The target was a type II toxin-antitoxin system PemK/MazF family toxin from Synergistes jonesii.

Target sequence: MSPGDVCFGYFLQEEGEFFDKRPFLVLIAEPERVFAAKITTSPIRAYWGVRLNAGKQALSDGALQKESFINLSRVQWVRRSDIIRKIGTLKEDIYQSVLEKYKGL

Starting nanobody, numbered sequentially along the chain: QVQLVESGGGLVQAGGSLRLSCAASRRALSAPGMAWFRQAPGKEREFVAKIRWLDDVTTYGDSVKGRFTISRDNAEYLVYLQMDSLKPEDTAVYYCAAIVLGPGSTRPEDFHYWGQGTQVTVSS

Predicted complex (target, then binder):
């Protein structure tokens, strides 16, 4: 797993104390964990969110089944053992714009 | 529930060193970074240091620059404050706090989660 990868796996649910299976964007990759931002199909306020088109438009590798949103207000460390699979990788220009937005929040 | 627990405080002579640790739950690690603050009796909380996870950018308060170092553990959910060349004016309760998403914040009101604090006492 590398920064910019979109993965599917267990992500801590904010309202409960259990994990939900969902996509997320890898921001930092470390040997045993990644730092990741939640991806959802629900629209997010523009200040926190980055919209991703369905299909292959946002990814250089792989595809999204639905229009999705990166929620930059919902980040966490995820164990590598909790990653089920890689969905794809953000196109470089999209990934860099996400990083620039995150650093400016 | 977010839980932050400080440890490593104690009594130390001026010129000495001490290392504080902050253990965070997974929900506290959902913040973009961590910070240390301190509060001496009768004073407002003072910013000490912060670290941002994304790029390990660190920021220090003027009174501790060059003497204190904030760092994180890559394998554990821990943040450290290494305090060197301690002075009696460093005597305070030290708190770790979770950073609100936002550039440059060093004000206490911009932090949502706080630990209970650990006492550091520097004798002359």
């Amino acid at each position: 797993m590398s920064p910019g990868d979109v993965c599917f796996g267990y992500f801590l649910q904010e309202e409960g104390e259990f994990f939900d299976k969902r996509p997320f964007l890898v921001l930092i990759a470390e040997p045993e964990r990644v730092f990741a931002a939640k991806i959802t199909t629900s629209p997010i306020r523009a200040y926190w969110g980055v919209r991703l088109n369905a299909g292959k438009q946002a990814l250089s590798d792989g595809a999204l089944q639905k229009e999705s949103f990166i929620n930059l207000s919902r980040v966490q460390w995820v164990r590598r053992s909790d990653i089920i699979r890689k969905i794809g990788t953000l196109k470089e220009d999209i990934y860099q714009s996400v990083l620039e937005k995150y650093k400016g929040l | 529930q977010v839980q932050l627990v400080e440890s490593g405080g104690g009594l130390v002579q001026a010129g000495g060193s001490l290392r504080l640790s902050c253990a965070a739950s997974r929900r506290a690690l959902s913040a973009p970074g961590m910070a240390w603050f301190r509060q001496a009796p009768g004073k407002e909380r003072e910013f000490v240091a912060k670290i941002r996870w994304l790029d390990d950018v660190t920021t220090y308060g003027d009174s501790v620059k060059g003497r204190f170092t904030i760092s994180r553990d890559n394998a554990e959910y821990l943040v450290y404050l290494q305090m060197d060349s301690l002075k009696p004016e460093d005597t305070a309760v030290y708190y770790c706090a979770a950073i609100v998403l936002g550039p440059g914040s060093t004000r206490p009101e911009d932090f949502h989660y706080w630990g209970q604090g650990t006492q550091v006492t520097v004798s002359s």

All structures and changes in binding described here came from a computer model's assessment of predicted interfaces, and none was measured.

The first round made the change p.Gly33Ala in the binder's CDR1, where the glycine had no lasting contact with the target. Predicted affinity decreased sharply, and the variant could not be placed on the target with confidence. Even a methyl group may have crowded the loop or restricted a backbone shape that glycine allowed. The starting design remained the incumbent.

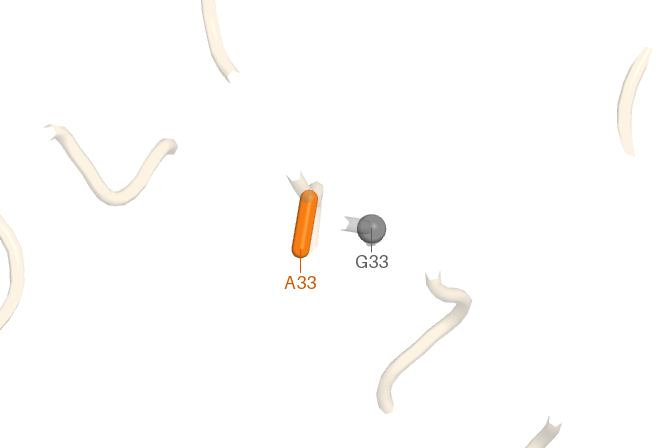
The change p.Gly33Ala, with the old side chain gray and the new one orange; target residues, blue in these close-ups, are too distant to appear here. The close-ups each come from a single predicted structure, whose polar contacts are dashed; the discussion ignores those that don't recur across predictions.

Next came p.Gly104Ser, at a CDR3 position that did not consistently touch the target. By the score, the variant was about level with the incumbent. The serine found no partner either, and it was not kept.

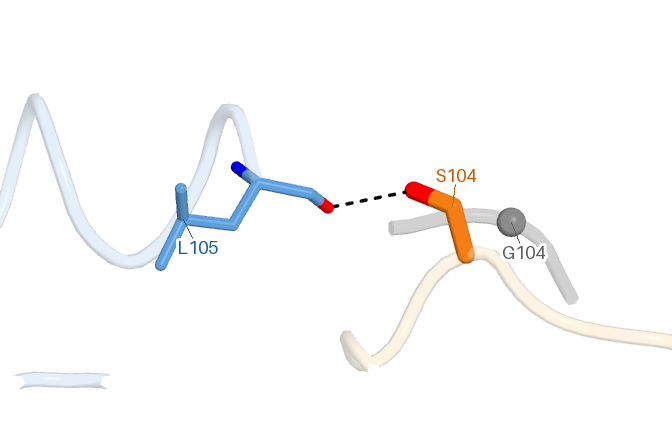
The change p.Gly104Ser near target Leu105, with the old binder overlaid on the new pose.

In CDR1, p.Ser30Ala removed the hydroxyl from a residue that only grazed target Val75 and Gln76. Predicted affinity was essentially unchanged. Alanine brushed the same residues, suggesting that the hydroxyl contributed little, and the incumbent kept its serine.

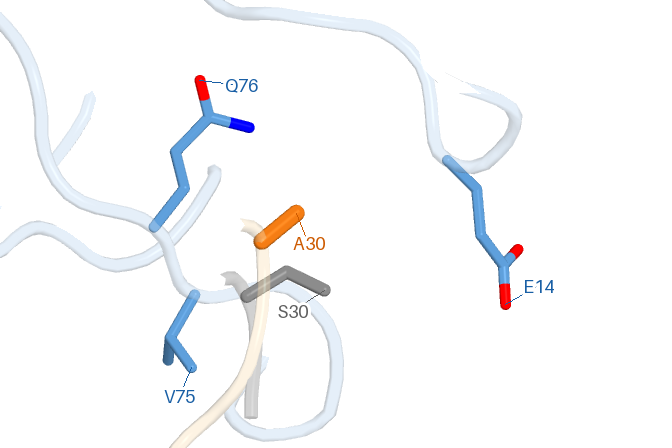
The change p.Ser30Ala with target Glu14, Val75 and Gln76.

The change p.Asp55Glu lengthened an acidic CDR2 side chain that had just reached target Lys103. Predicted affinity increased. Glu55 formed a salt bridge with that helical lysine, probably because the extra methylene brought its carboxylate within range. Binder Arg52 also gained a hydrogen bond to the backbone of target Leu105, and binder Leu54 now packed against target Ile28. This variant became the incumbent.

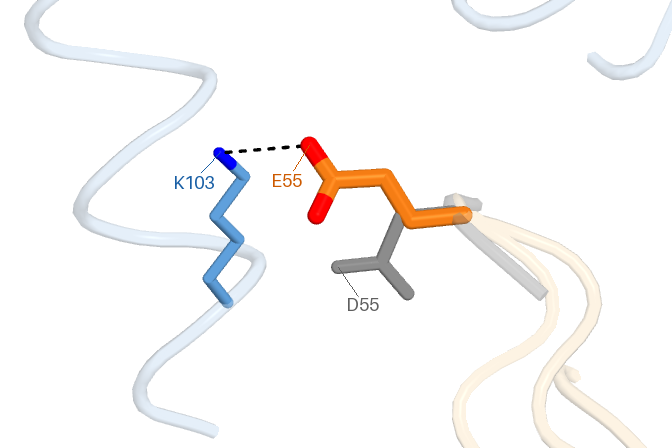
The change p.Asp55Glu with target Lys103.

With p.Pro32Ala, CDR1 gave up a proline that rested against target Val75. The result was far inferior by the score, and the model found no reliable binding arrangement. Proline both offers a nonpolar surface and restrains the backbone, and alanine may have fallen short in either role.

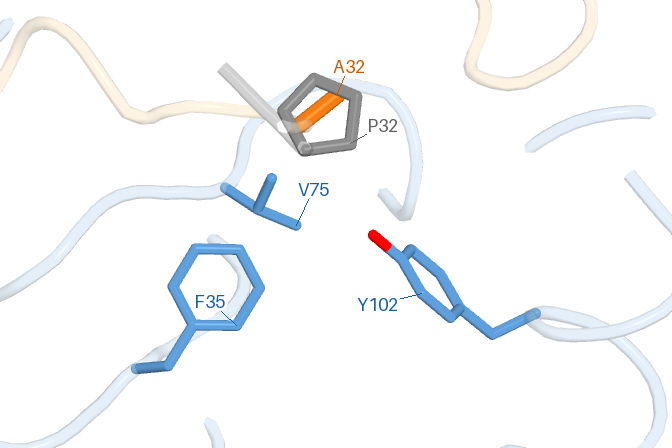
The change p.Pro32Ala with target Phe35, Val75 and Tyr102.

The following round tried p.Leu29Ser, at a CDR1 leucine in marginal contact with target Gln76 and Trp77. Predicted affinity fell steeply. Serine kept those faint contacts, but in CDR3, binder Pro103 lost its packing on target Leu105. The local contacts did not explain so large a drop; perhaps the leucine helped support the binder's own loops.

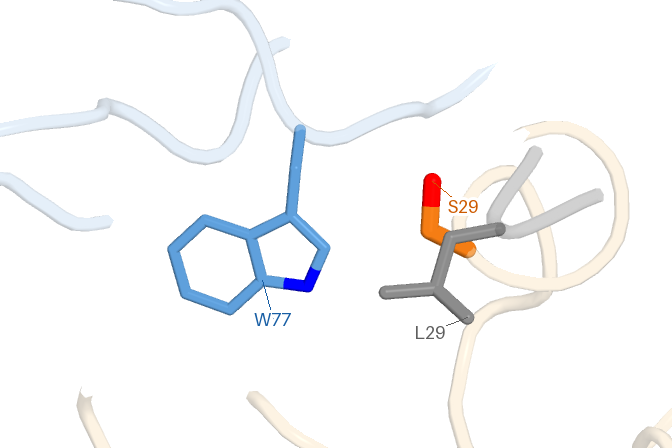
The change p.Leu29Ser with target Trp77.

The change p.Gly33Ala then returned, this time alongside Glu55, with the glycine still making no stable target contact. Once more, predicted affinity decreased greatly, and no trustworthy pose emerged. The same result in two backgrounds strengthened the inference that the binder needed glycine here for its own shape.

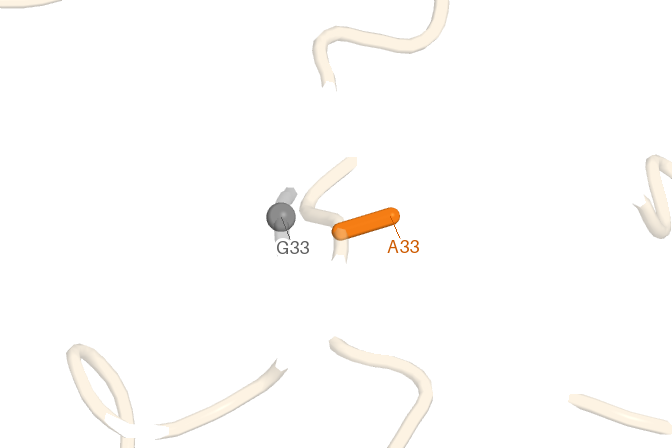
The change p.Gly33Ala overlaid on the earlier design's pose, with no target residue near enough to draw.

In CDR3, p.Phe111Tyr added a hydroxyl to a ring that had no regular contact with the target. The variant scored far below the incumbent, and its placement was uncertain. Target contacts offered no explanation, though a polar group might have disturbed packing within the nanobody.

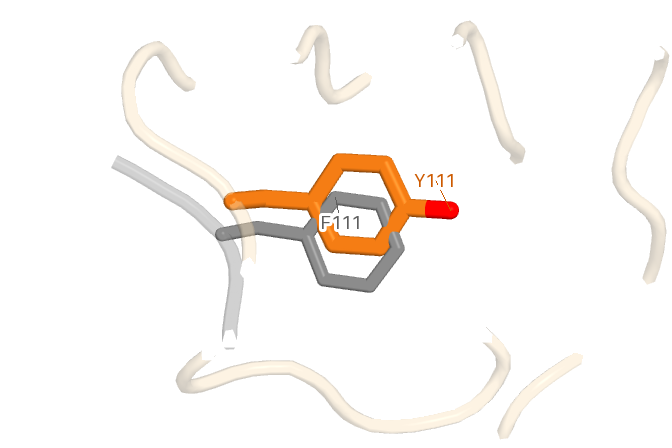
The change p.Phe111Tyr overlaid on the earlier design's pose, with no target residue near enough to draw.

The change p.Trp53Tyr replaced a CDR2 tryptophan that packed against Phe35 and Trp77 on the target's strands. A large decrease in predicted affinity followed. Tyrosine only skimmed target Trp77, and the binder shifted. Its Leu54 now met target Phe35 and its Leu101 met target Arg74, but the framework lost its hold: binder Arg72 parted from target Glu30 and Trp77, and binder Asp73 lost its backbone hydrogen bond to target Arg33. The broad indole probably bridged the two target aromatics in a way a single ring could not.

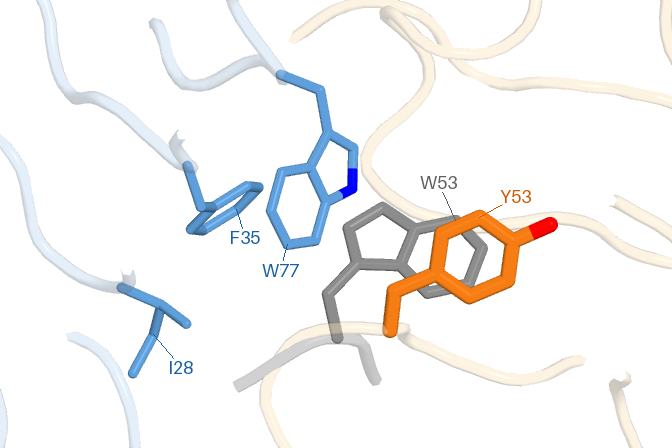
The change p.Trp53Tyr with target Ile28, Phe35 and Trp77.

Back in CDR1, p.Arg27Thr shortened and neutralized a residue lying against target Phe19. Predicted affinity stayed about the same. Threonine packed on target Leu12 instead, while the contacts of binder Asn74 with target Arg33 and binder Pro103 with target Leu105 disappeared. One packing partner apparently could stand in for another, but the change was not carried forward.

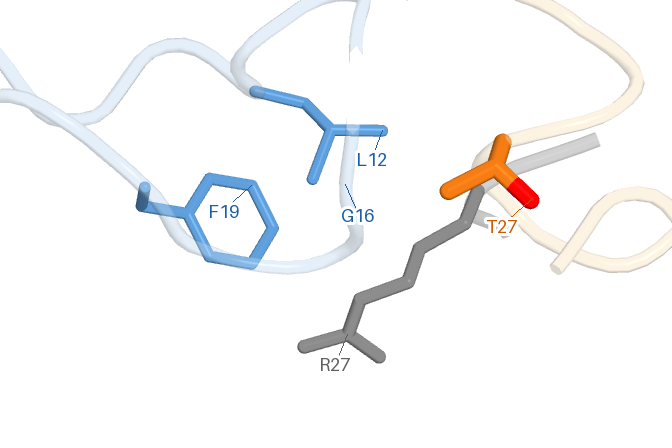
The change p.Arg27Thr with target Leu12, Gly16 and Phe19.

The change p.Pro32Ile put a larger, branched side chain in place of the proline on target Val75. It was markedly inferior by the score and yielded no dependable pose. Since alanine had fared similarly, the proline's ring seemed to matter more than nonpolar bulk alone.

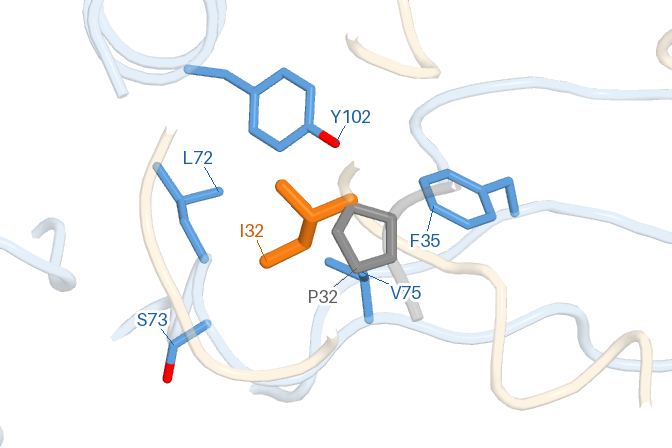
The change p.Pro32Ile with target Phe35, Leu72, Ser73, Val75 and Tyr102.

Another round revisited p.Gly104Ser, now with Glu55 present and the glycine still free of persistent target contacts. This time predicted affinity increased, and the variant became the incumbent. Ser104 itself still had no steady partner. In CDR1, however, binder Arg27 gained a salt bridge with target Asp82 and packed against target Arg79, despite their like charges. Serine may have acted indirectly by restraining CDR3, but the contacts did not establish this, and its earlier neutral result suggested a benefit that depended on the background.

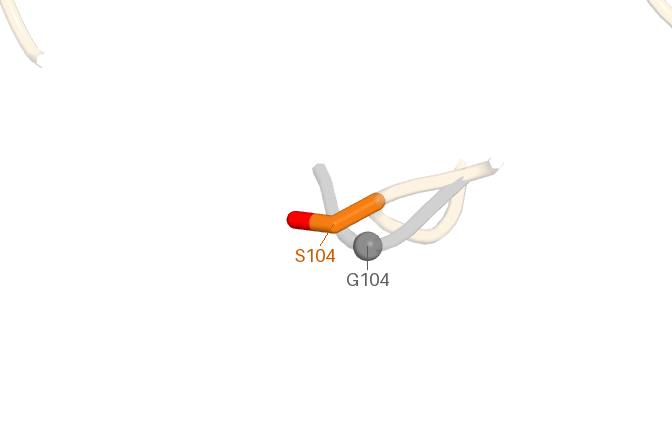
The change p.Gly104Ser, with no target residue near enough to draw.

On this new incumbent, p.Pro32Ile again replaced the proline that sat against target Val75. Predicted affinity dropped heavily. The isoleucine packed on target Tyr102 instead, and binder Arg27 lost its contacts with target Arg79 and Asp82. This fitted the idea that proline held CDR1 in a shape that also positioned its neighbors.

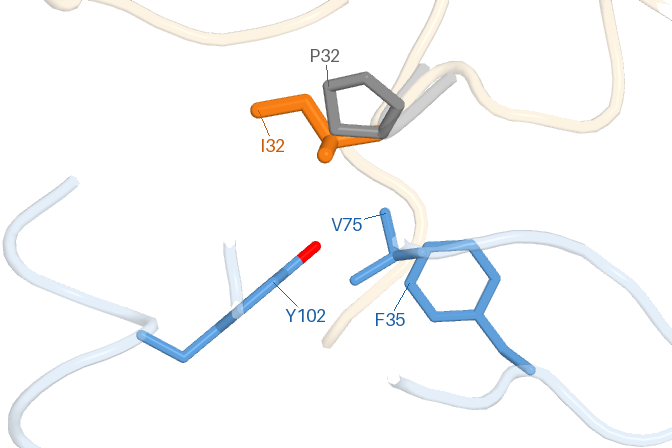
The change p.Pro32Ile with target Phe35, Val75 and Tyr102.

In CDR2, p.Leu54Ile moved the branch point of a side chain nestled among target Ile28, Leu99 and Tyr102. By the score, the variant was much inferior. Isoleucine kept target Ile28 and Tyr102 and added Leu27 and Phe35, but left Leu99, and binder Arg52 lost its hydrogen bond to the backbone of target Leu105. Branching next to the backbone may have fitted this hydrophobic patch poorly, despite the new neighbors.

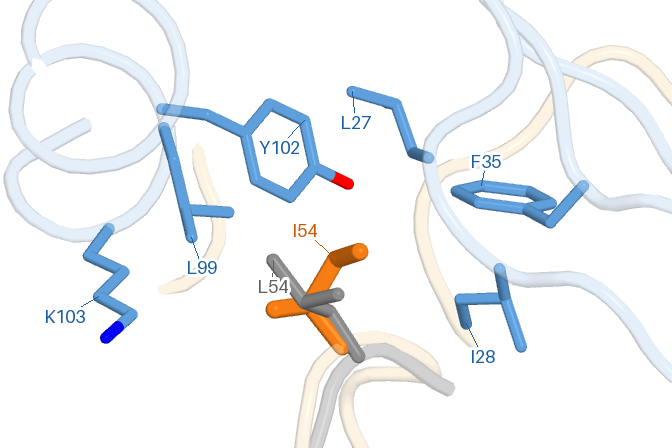
The change p.Leu54Ile with target Leu27, Ile28, Phe35, Leu99, Tyr102 and Lys103.

The same substitution in CDR3, p.Leu101Ile, altered a residue packed against target Trp48, Ser73 and Tyr102. This variant was superior by the score and took over as the incumbent. Ile101 retained those partners and also reached target Leu105, probably filling the largely nonpolar site more snugly. The hydrogen bond from binder Arg52 was lost here too, so its loss alone was unlikely to explain the previous round.

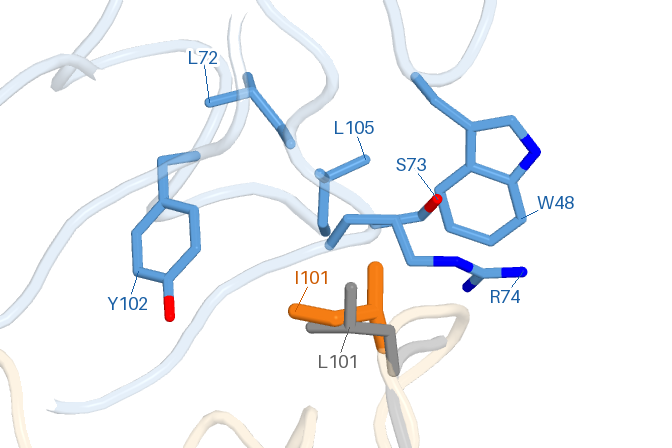
The change p.Leu101Ile with target Trp48, Leu72, Ser73, Arg74, Tyr102 and Leu105.

The change p.Ile101Gly removed that side chain from among target Trp48, Ser73, Tyr102 and Leu105. Predicted affinity decreased substantially. Glycine held no lasting contact, and the binder moved, with its Arg26 replacing its Arg27 beside target Phe19 and Arg79 and forming a salt bridge to target Asp82. That exchange apparently could not make up for the missing hydrophobic anchor, and Ile101 was retained.

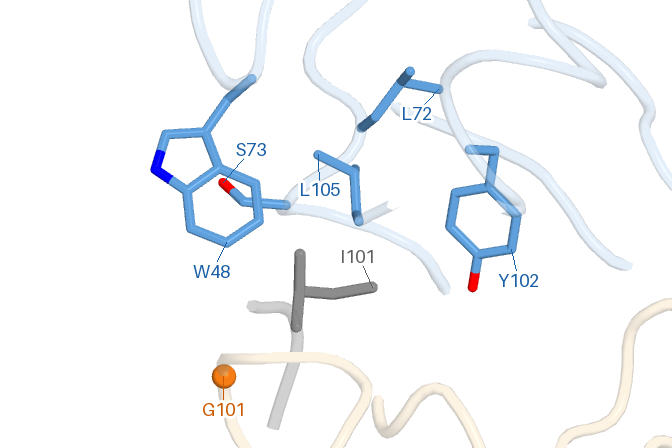
The change p.Ile101Gly with target Trp48, Leu72, Ser73, Tyr102 and Leu105.

The best design overall carried p.Asp55Glu + p.Leu101Ile + p.Gly104Ser. It was far superior to the start by the score, and its interface was predicted with confidence.

Final sequence: QVQLVESGGGLVQAGGSLRLSCAASRRALSAPGMAWFRQAPGKEREFVAKIRWLEDVTTYGDSVKGRFTISRDNAEYLVYLQMDSLKPEDTAVYYCAAIVIGPSSTRPEDFHYWGQGTQVTVSS

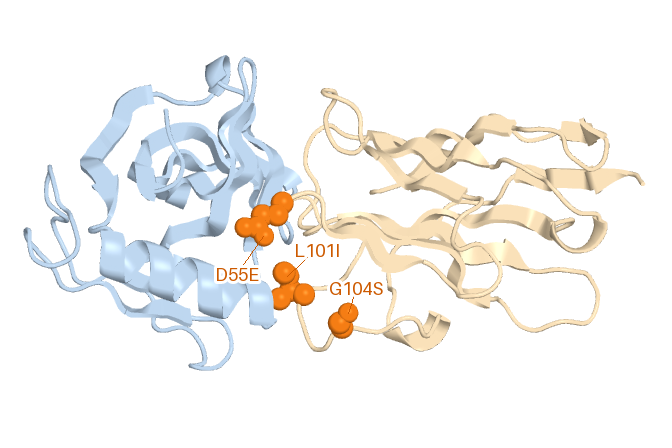
The final complex, with the target pale blue, the binder pale orange and the side chains that differ from the start as orange spheres.

For this target, the predictions favored well-fitted nonpolar side chains at the core of the interface: binder Trp53 against target Phe35 and Trp77, Leu54 against target Ile28 and Tyr102, Ile101 among target Trp48, Ser73, Tyr102 and Leu105, and Pro32 on target Val75. They also favored an acid at binder position 55 long enough to reach target Lys103 and, less clearly, serine at 104. In the final model the framework contributed too, with binder Arg72 pairing with target Glu30, Glu76 with target Arg79, and the backbone of residues 73 to 75 with target Arg33, although none of these positions was varied. Binder positions 27 and 30 tolerated the smaller residues tried. The changes to avoid, by these predictions, were a smaller ring at 53, isoleucine at 54, loss of the side chain at 101 and replacement of Pro32. Binder Leu29, Gly33 and Phe111 were also best left alone, probably because they shaped the loops even while making little or no contact with the target.